# Substitutions in a minibinder against an EfeO-type cupredoxin-like domain

The target is a bacterial EfeO-type cupredoxin-like domain-containing protein.

Target sequence: MLLWGIAVTGIALLGLSSRAQAAEERVVYLAAIEPKGGVTVDKEPYPTAELPQGGGYVKKRPDAASGRWEVSVYQFSPATVVVKQGERVTLEIVGINGAKHSVHVDKYSPDHVLVKRGEIARIQFTADTPGLFKIHCKEHEPSMEGHLVVLPR

Starting binder sequence: SEKDKKAIEKMKKLMEELKKEFKEELKKDKERPNNINLLENYVQDFDDEIHKLNIKDEKTYQELMELLEEFRKELKKIMDEAIKEAQ

The two are predicted to dock like this:
Amino acid sequence: MLLWGIAVTGIALLGLSSRAQAAEERVVYLAAIEPKGGVTVDKEPYPTAELPQGGGYVKKRPDAASGRWEVSVYQFSPATVVVKQGERVTLEIVGINGAKHSVHVDKYSPDHVLVKRGEIARIQFTADTPGLFKIHCKEHEPSMEGHLVVLPR
Amino acid sequence: SEKDKKAIEKMKKLMEELKKEFKEELKKDKERPNNINLLENYVQDFDDEIHKLNIKDEKTYQELMELLEEFRKELKKIMDEAIKEAQ
């Protein structure tokens, strides 16, 4: 007789616990991109300022024949992800530009996850700690830096 | 300089790795051995890696630009061989 009482109590508790403990699912889509811009020196002078050190910023000197120079920057799009504390988050990251990206989210992910051009990679976690956390690309930081914002509840 | 020599050797090593990857990626679509977009993607990636180095020395920069042209030619050769084999 104890088995039936336990089973009935367990069903009721599981029902209430499921509603109380269900985490909200949040899927966020990110692209790993490299927007480019170029112009000839007769339209706009080549910028001489030094770029920040490290990867992801590209400045190409004017072509001798055409005078065309180019700049680009690797980045995440969107660069800021906002979620609420307690959400089960999936970042779906598509590689658009660049052969590979080794992506890491401070606090919430393994060391890094590989995103190849034309492929989708996923980083999944429960956002249990409020705060501001960087999203990194090993190959292209410091330009390719995003942020995860976890809002307190 | 020693930093510049290391940069050239690093790029030569990367070039060989990218050629191997290109050949493997090209094989994944055996029905399309003539994949100009894949070739241009790899050339663009190598070009970006060169400029990421932010080389100031003109001679070293020109050596790297020559290496980029060599890379493009070698990818084209790999692709031409794949096209011939598909015929």

All structures and effects described here are predictions, and none rests on a binding measurement.

## Round 1: D48K and Y61Q

D48K reverses a charge on binder helix 2, and Y61Q removes a ring from helix 3. The starting design has no reliable placement on the target, so neither original residue has assignable contacts. The pair is expected to reduce affinity, and the variant also lacks a dependable pose.

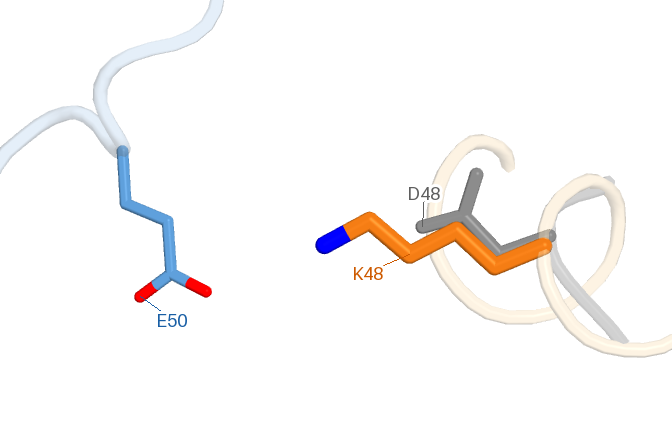
D48K near target E50, with the old binder superimposed on the new pose; close-ups show old side chains gray, new ones orange and target residues blue. Each close-up shows one of several predicted models, with close polar atoms joined by dashes; a bond that most other predictions lack is treated as absent in the text.

## Round 2: D47L and E49M

Two helix 2 acids of the starting design, with unknown partners, become hydrophobic. This is predicted to diminish binding. The placement stays uncertain, leaving no contacts to explain why.

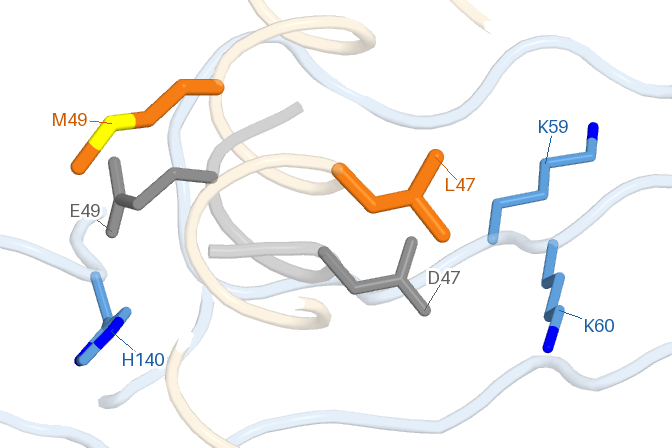
D47L and E49M with target K59, K60 and H140.

## Round 3: D45N and E58A

These substitutions neutralize one acid on helix 2 and another on helix 3, neither with defined contacts. They are expected to hurt, and again no trustworthy interface forms.

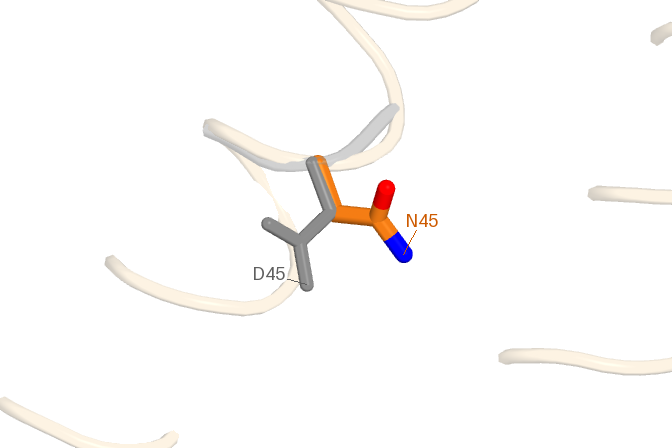
D45N, with the old binder superimposed on the new pose and no target residue close enough to draw.

## Round 4: Q44Y and D48S

Helix 2 gains a ring and loses a charge at positions with no established partners. Predicted binding is essentially unchanged, so the starting design stays. Contacts do emerge, however, with binder Y44 against target K36 and binder S48 against target V58.

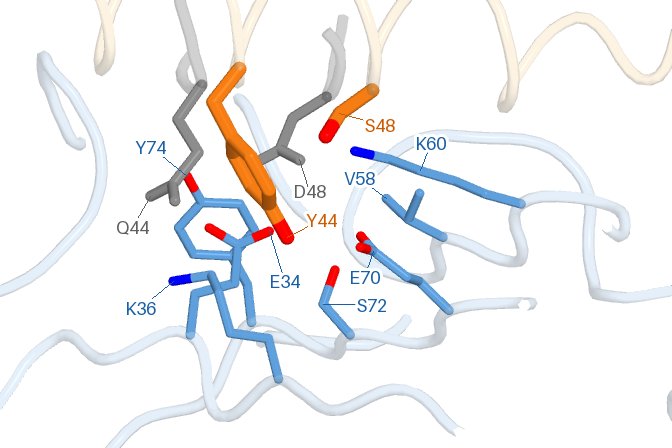
D48S and Q44Y with target E34, K36, V58, K60, E70, S72 and Y74.

## Round 5: D45A and H51F

Binder D45 and H51, whose contacts are undefined, give way to nonpolar residues. Reduced affinity is expected, and the unresolved pose offers no explanation.

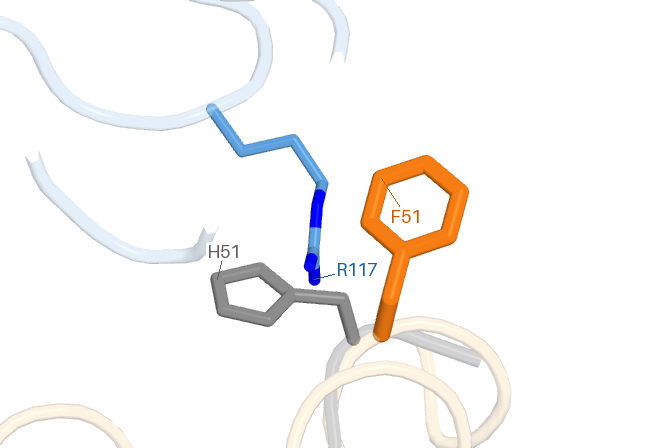
H51F near target R117, with the old binder superimposed on the new pose.

## Round 6: N41D and D45E

On helix 2, still without assigned contacts, N41D adds an acid and D45E lengthens one. Together they are predicted to diminish binding. No credible placement results, and the starting design is retained.

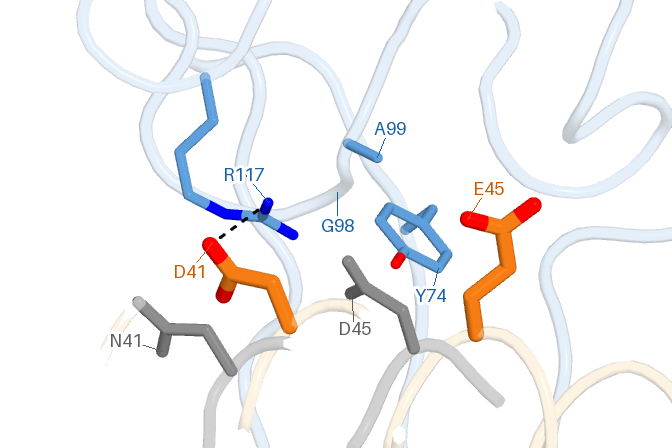
D45E and N41D with target Y74, G98, A99 and R117.

## Round 7: E25R and D48S

D48S returns alongside a charge reversal on helix 1, with neither old residue having known partners. The combination is expected to enhance affinity and becomes the best design so far.

Binder R25 hydrogen-bonds to the backbone of target R117, while binder S48 hydrogen-bonds to target E34 and rests against V58. An aspartate would plausibly be repelled by E34. Both serine variants adopt a defined pose, but neither isolates its contribution.

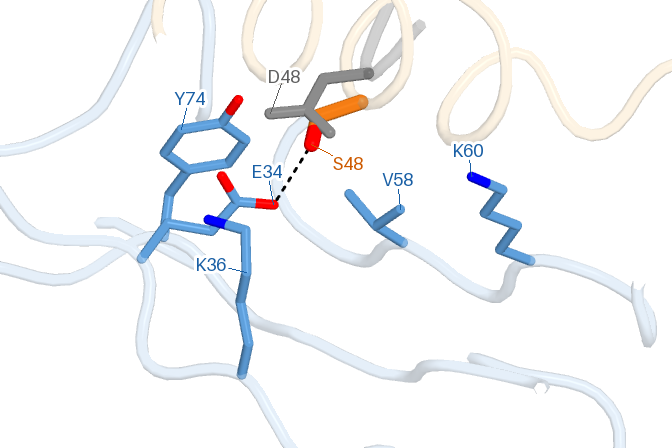
D48S with target E34, K36, V58, K60 and Y74.

## Round 8: K52S

Binder K52, on helix 2, lies against target G55 and hydrogen-bonds to the backbone of E139. Shortening it to serine is predicted to boost binding, and the substitution is carried forward.

S52 only grazes target residues G54 to V58, but binder S48 gains a hydrogen bond to target K60 and contact with Y74. Removing the long, charged side chain may let the helix settle better.

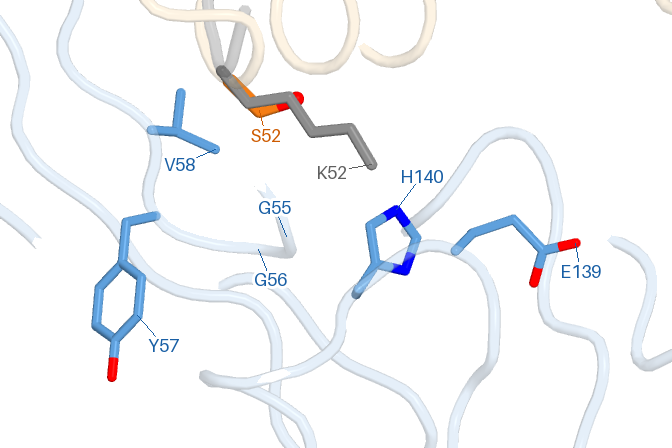
K52S with target G55, G56, Y57, V58, E139 and H140.

## Round 9: S52N and E58L

Binder S52 makes only glancing contacts, whereas binder E58 forms a salt bridge with target R61. Replacing both is expected to leave affinity about the same, and neither substitution is kept.

N52 hydrogen-bonds to the backbone of target G56, while L58 has no lasting partner. Binder D47 loses its packing against target K60, and S48 its contacts with V58 and K60. The new bond may offset these losses.

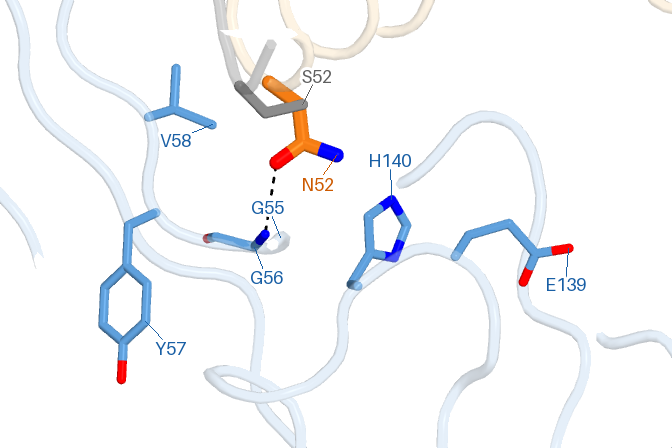
S52N with target G55, G56, Y57, V58, E139 and H140.

## Round 10: L14R and Y42G

Binder L14, on helix 1, touches target A99, and binder Y42 has no persistent target contact. The pair is expected to hurt severely, and the pose becomes unreliable. Arginine may suit the nonpolar contact poorly, or glycine may destabilize helix 2.

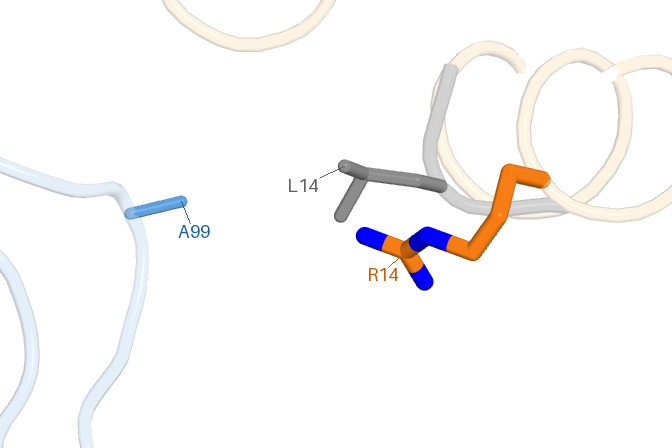
L14R with target A99.

## Round 11: E21L and D45Y

Binder E21 brushes target A99 and K116. Binder D45 nestles against target G98 and A99, hydrogen-bonds to the G98 backbone and forms a salt bridge with R117. A large reduction in affinity is expected, with no dependable pose remaining. Losing the aspartate's polar network is a likely cause, although E21L may contribute.

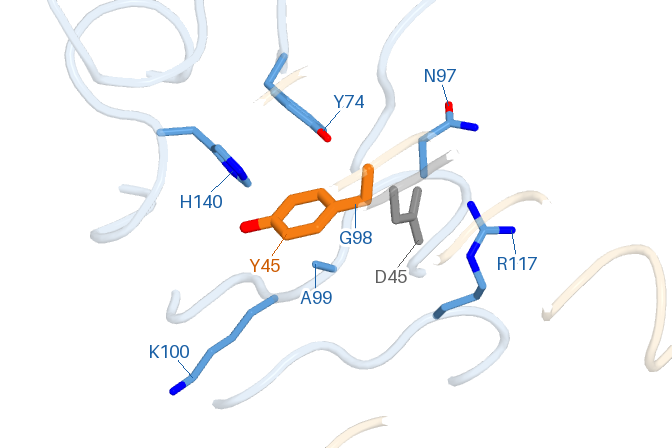
D45Y, superimposed on the earlier design's pose, with target Y74, N97, G98, A99, K100, R117 and H140.

## Round 12: L14A and D45L

These substitutions shorten the binder leucine touching target A99 and replace the aspartate that engages G98, A99 and R117. They are predicted to diminish binding sharply, and the placement is lost. Leucine approximates aspartate's shape without its charge or hydrogen bonding, which suggests shape is insufficient, though L14A confounds the comparison.

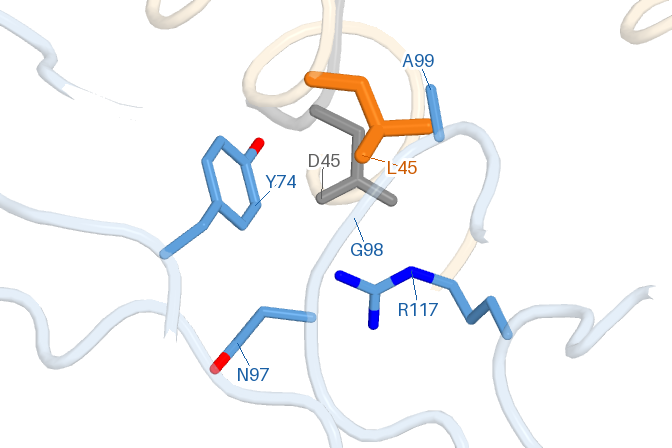
D45L, superimposed on the earlier design's pose, with target Y74, N97, G98, A99 and R117.

## Round 13: E21I and S52M

Two binder residues become hydrophobic: E21, which skims target A99 and K116, and S52, which skims G54 to V58. This is expected to help, and both substitutions are kept.

I21 lies against target K100 and K116, and M52 against G55, G56, V58 and H140. Binder Y42 now reaches target A99, although S48 loses Y74 and binder K28 approaches the like-charged target K116. Added nonpolar packing probably outweighs these costs, with methionine supplying reach without lysine's charge.

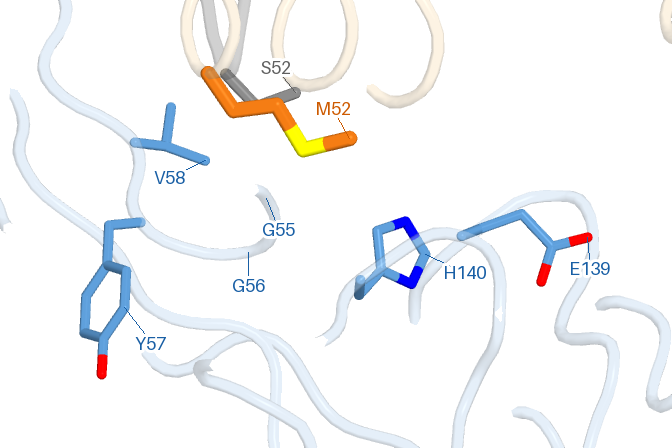
S52M with target G55, G56, Y57, V58, E139 and H140.

## Round 14: D45H and S48M

Binder D45 bonds to the target G98 and A99 backbone and pairs with R117, despite lying near acidic E34. Binder S48 hydrogen-bonds to target E34 and K60 and touches V58. Replacing both is expected to reduce affinity greatly, and no reliable pose survives. The larger side chains probably crowd the site and disrupt its polar bonds.

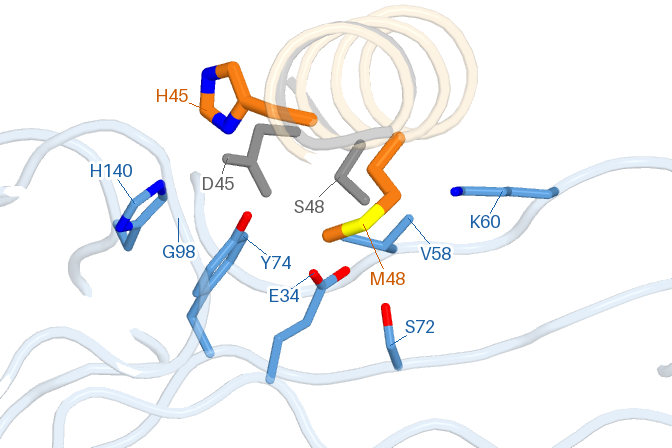
D45H and S48M, superimposed on the earlier design's pose, with target E34, V58, K60, S72, Y74, G98 and H140.

## Round 15: E49Q and H51Y

Binder E49 hydrogen-bonds to target H140, and binder H51 leans on target K60. These modest chemical changes are predicted to diminish binding drastically, leaving the pose uncertain. H140 may prefer a charged acceptor, or tyrosine may be too large beside K60.

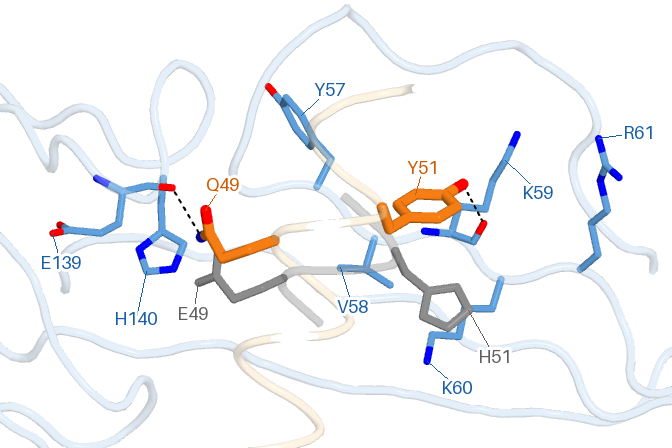
H51Y and E49Q with target Y57, V58, K59, K60, R61, E139 and H140.

## Round 16: L18Y and K27E

On helix 1, binder L18 contacts target A99 and K100, while K27 has no stable target partner. The pair is expected to enhance affinity and is carried forward.

Y18 touches only A99, and E27 makes no steady contact, so direct contacts do not explain the gain. Binder K28 no longer sits close to target K116, however, and relief of that repulsion may contribute.

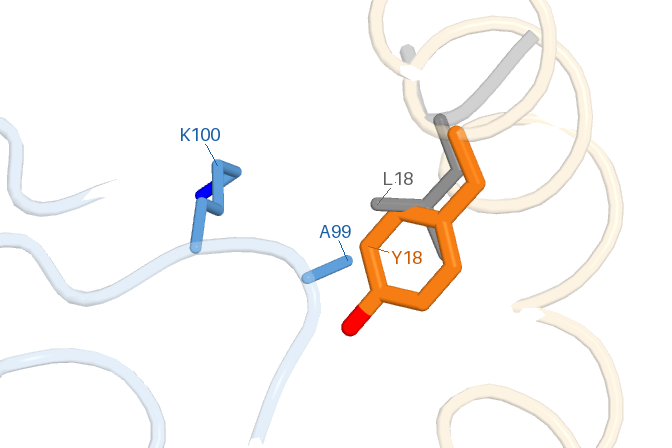
L18Y with target A99 and K100.

## Round 17: N41A and N54Q

Binder N41 rests against target R117, and binder loop residue N54 lightly touches target E50. The substitutions are expected neither to help nor to hurt appreciably and are not kept.

A41 preserves the R117 contact. Q54 touches target L51 and hydrogen-bonds to the P52 backbone, and the backbone of binder I55 bonds to target R61. These additions bring no evident net benefit.

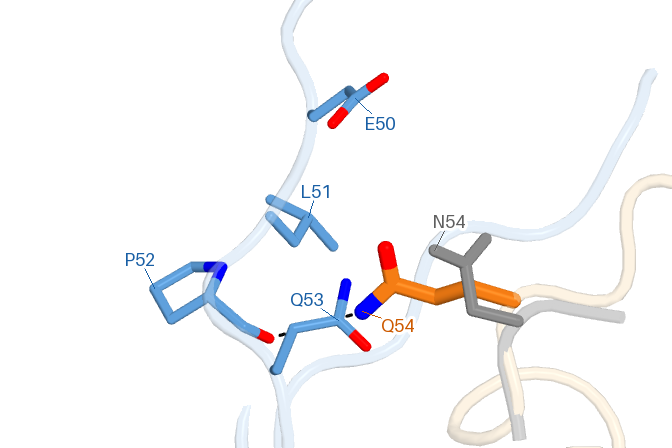
N54Q with target E50, L51, P52 and Q53.

## Final design and interface requirements

The best design overall comes from round 16 and carries L18Y, E21I, E25R, K27E, D48S and K52M. Its modelled interface is well defined, and it is predicted to bind far better than the starting design.

Final binder sequence: SEKDKKAIEKMKKLMEEYKKIFKERLEKDKERPNNINLLENYVQDFDSEIHMLNIKDEKTYQELMELLEEFRKELKKIMDEAIKEAQ

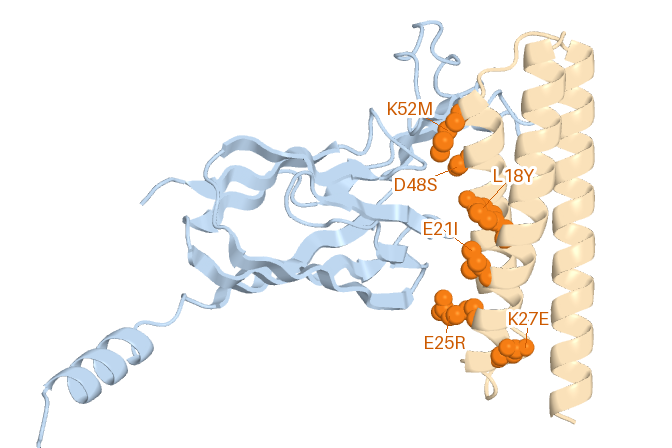
The final complex, with the target pale blue, the binder pale orange and side chains differing from the start as orange spheres.

The predictions favor an interface centered on binder helix 2. It needs aspartate at 45 for the target G98 and A99 backbone and R117, and a small hydroxyl at 48 between target E34 and K60. At 52, a flexible, uncharged side chain suits target G56, V58, Y74 and H140. Binder E49 and H51 are best retained against target H140 and K59/K60, respectively.

Binder Y18 and Y42 cover target A99, I21 meets K100, and R25 bonds to the R117 backbone. Complementary charges complete the interface: binder E17, E24, D47 and E58 pair with target K100, K116, K60 and R61, respectively, and binder K28 and K56 with target E119 and E50.

The predictions disfavor replacing binder D45, since every such variant fares worse, although each carries a second substitution. They also argue, with the same caveat, against bulk or charge at 48 and replacement of L14. Lysine at 52 is disfavored on its own.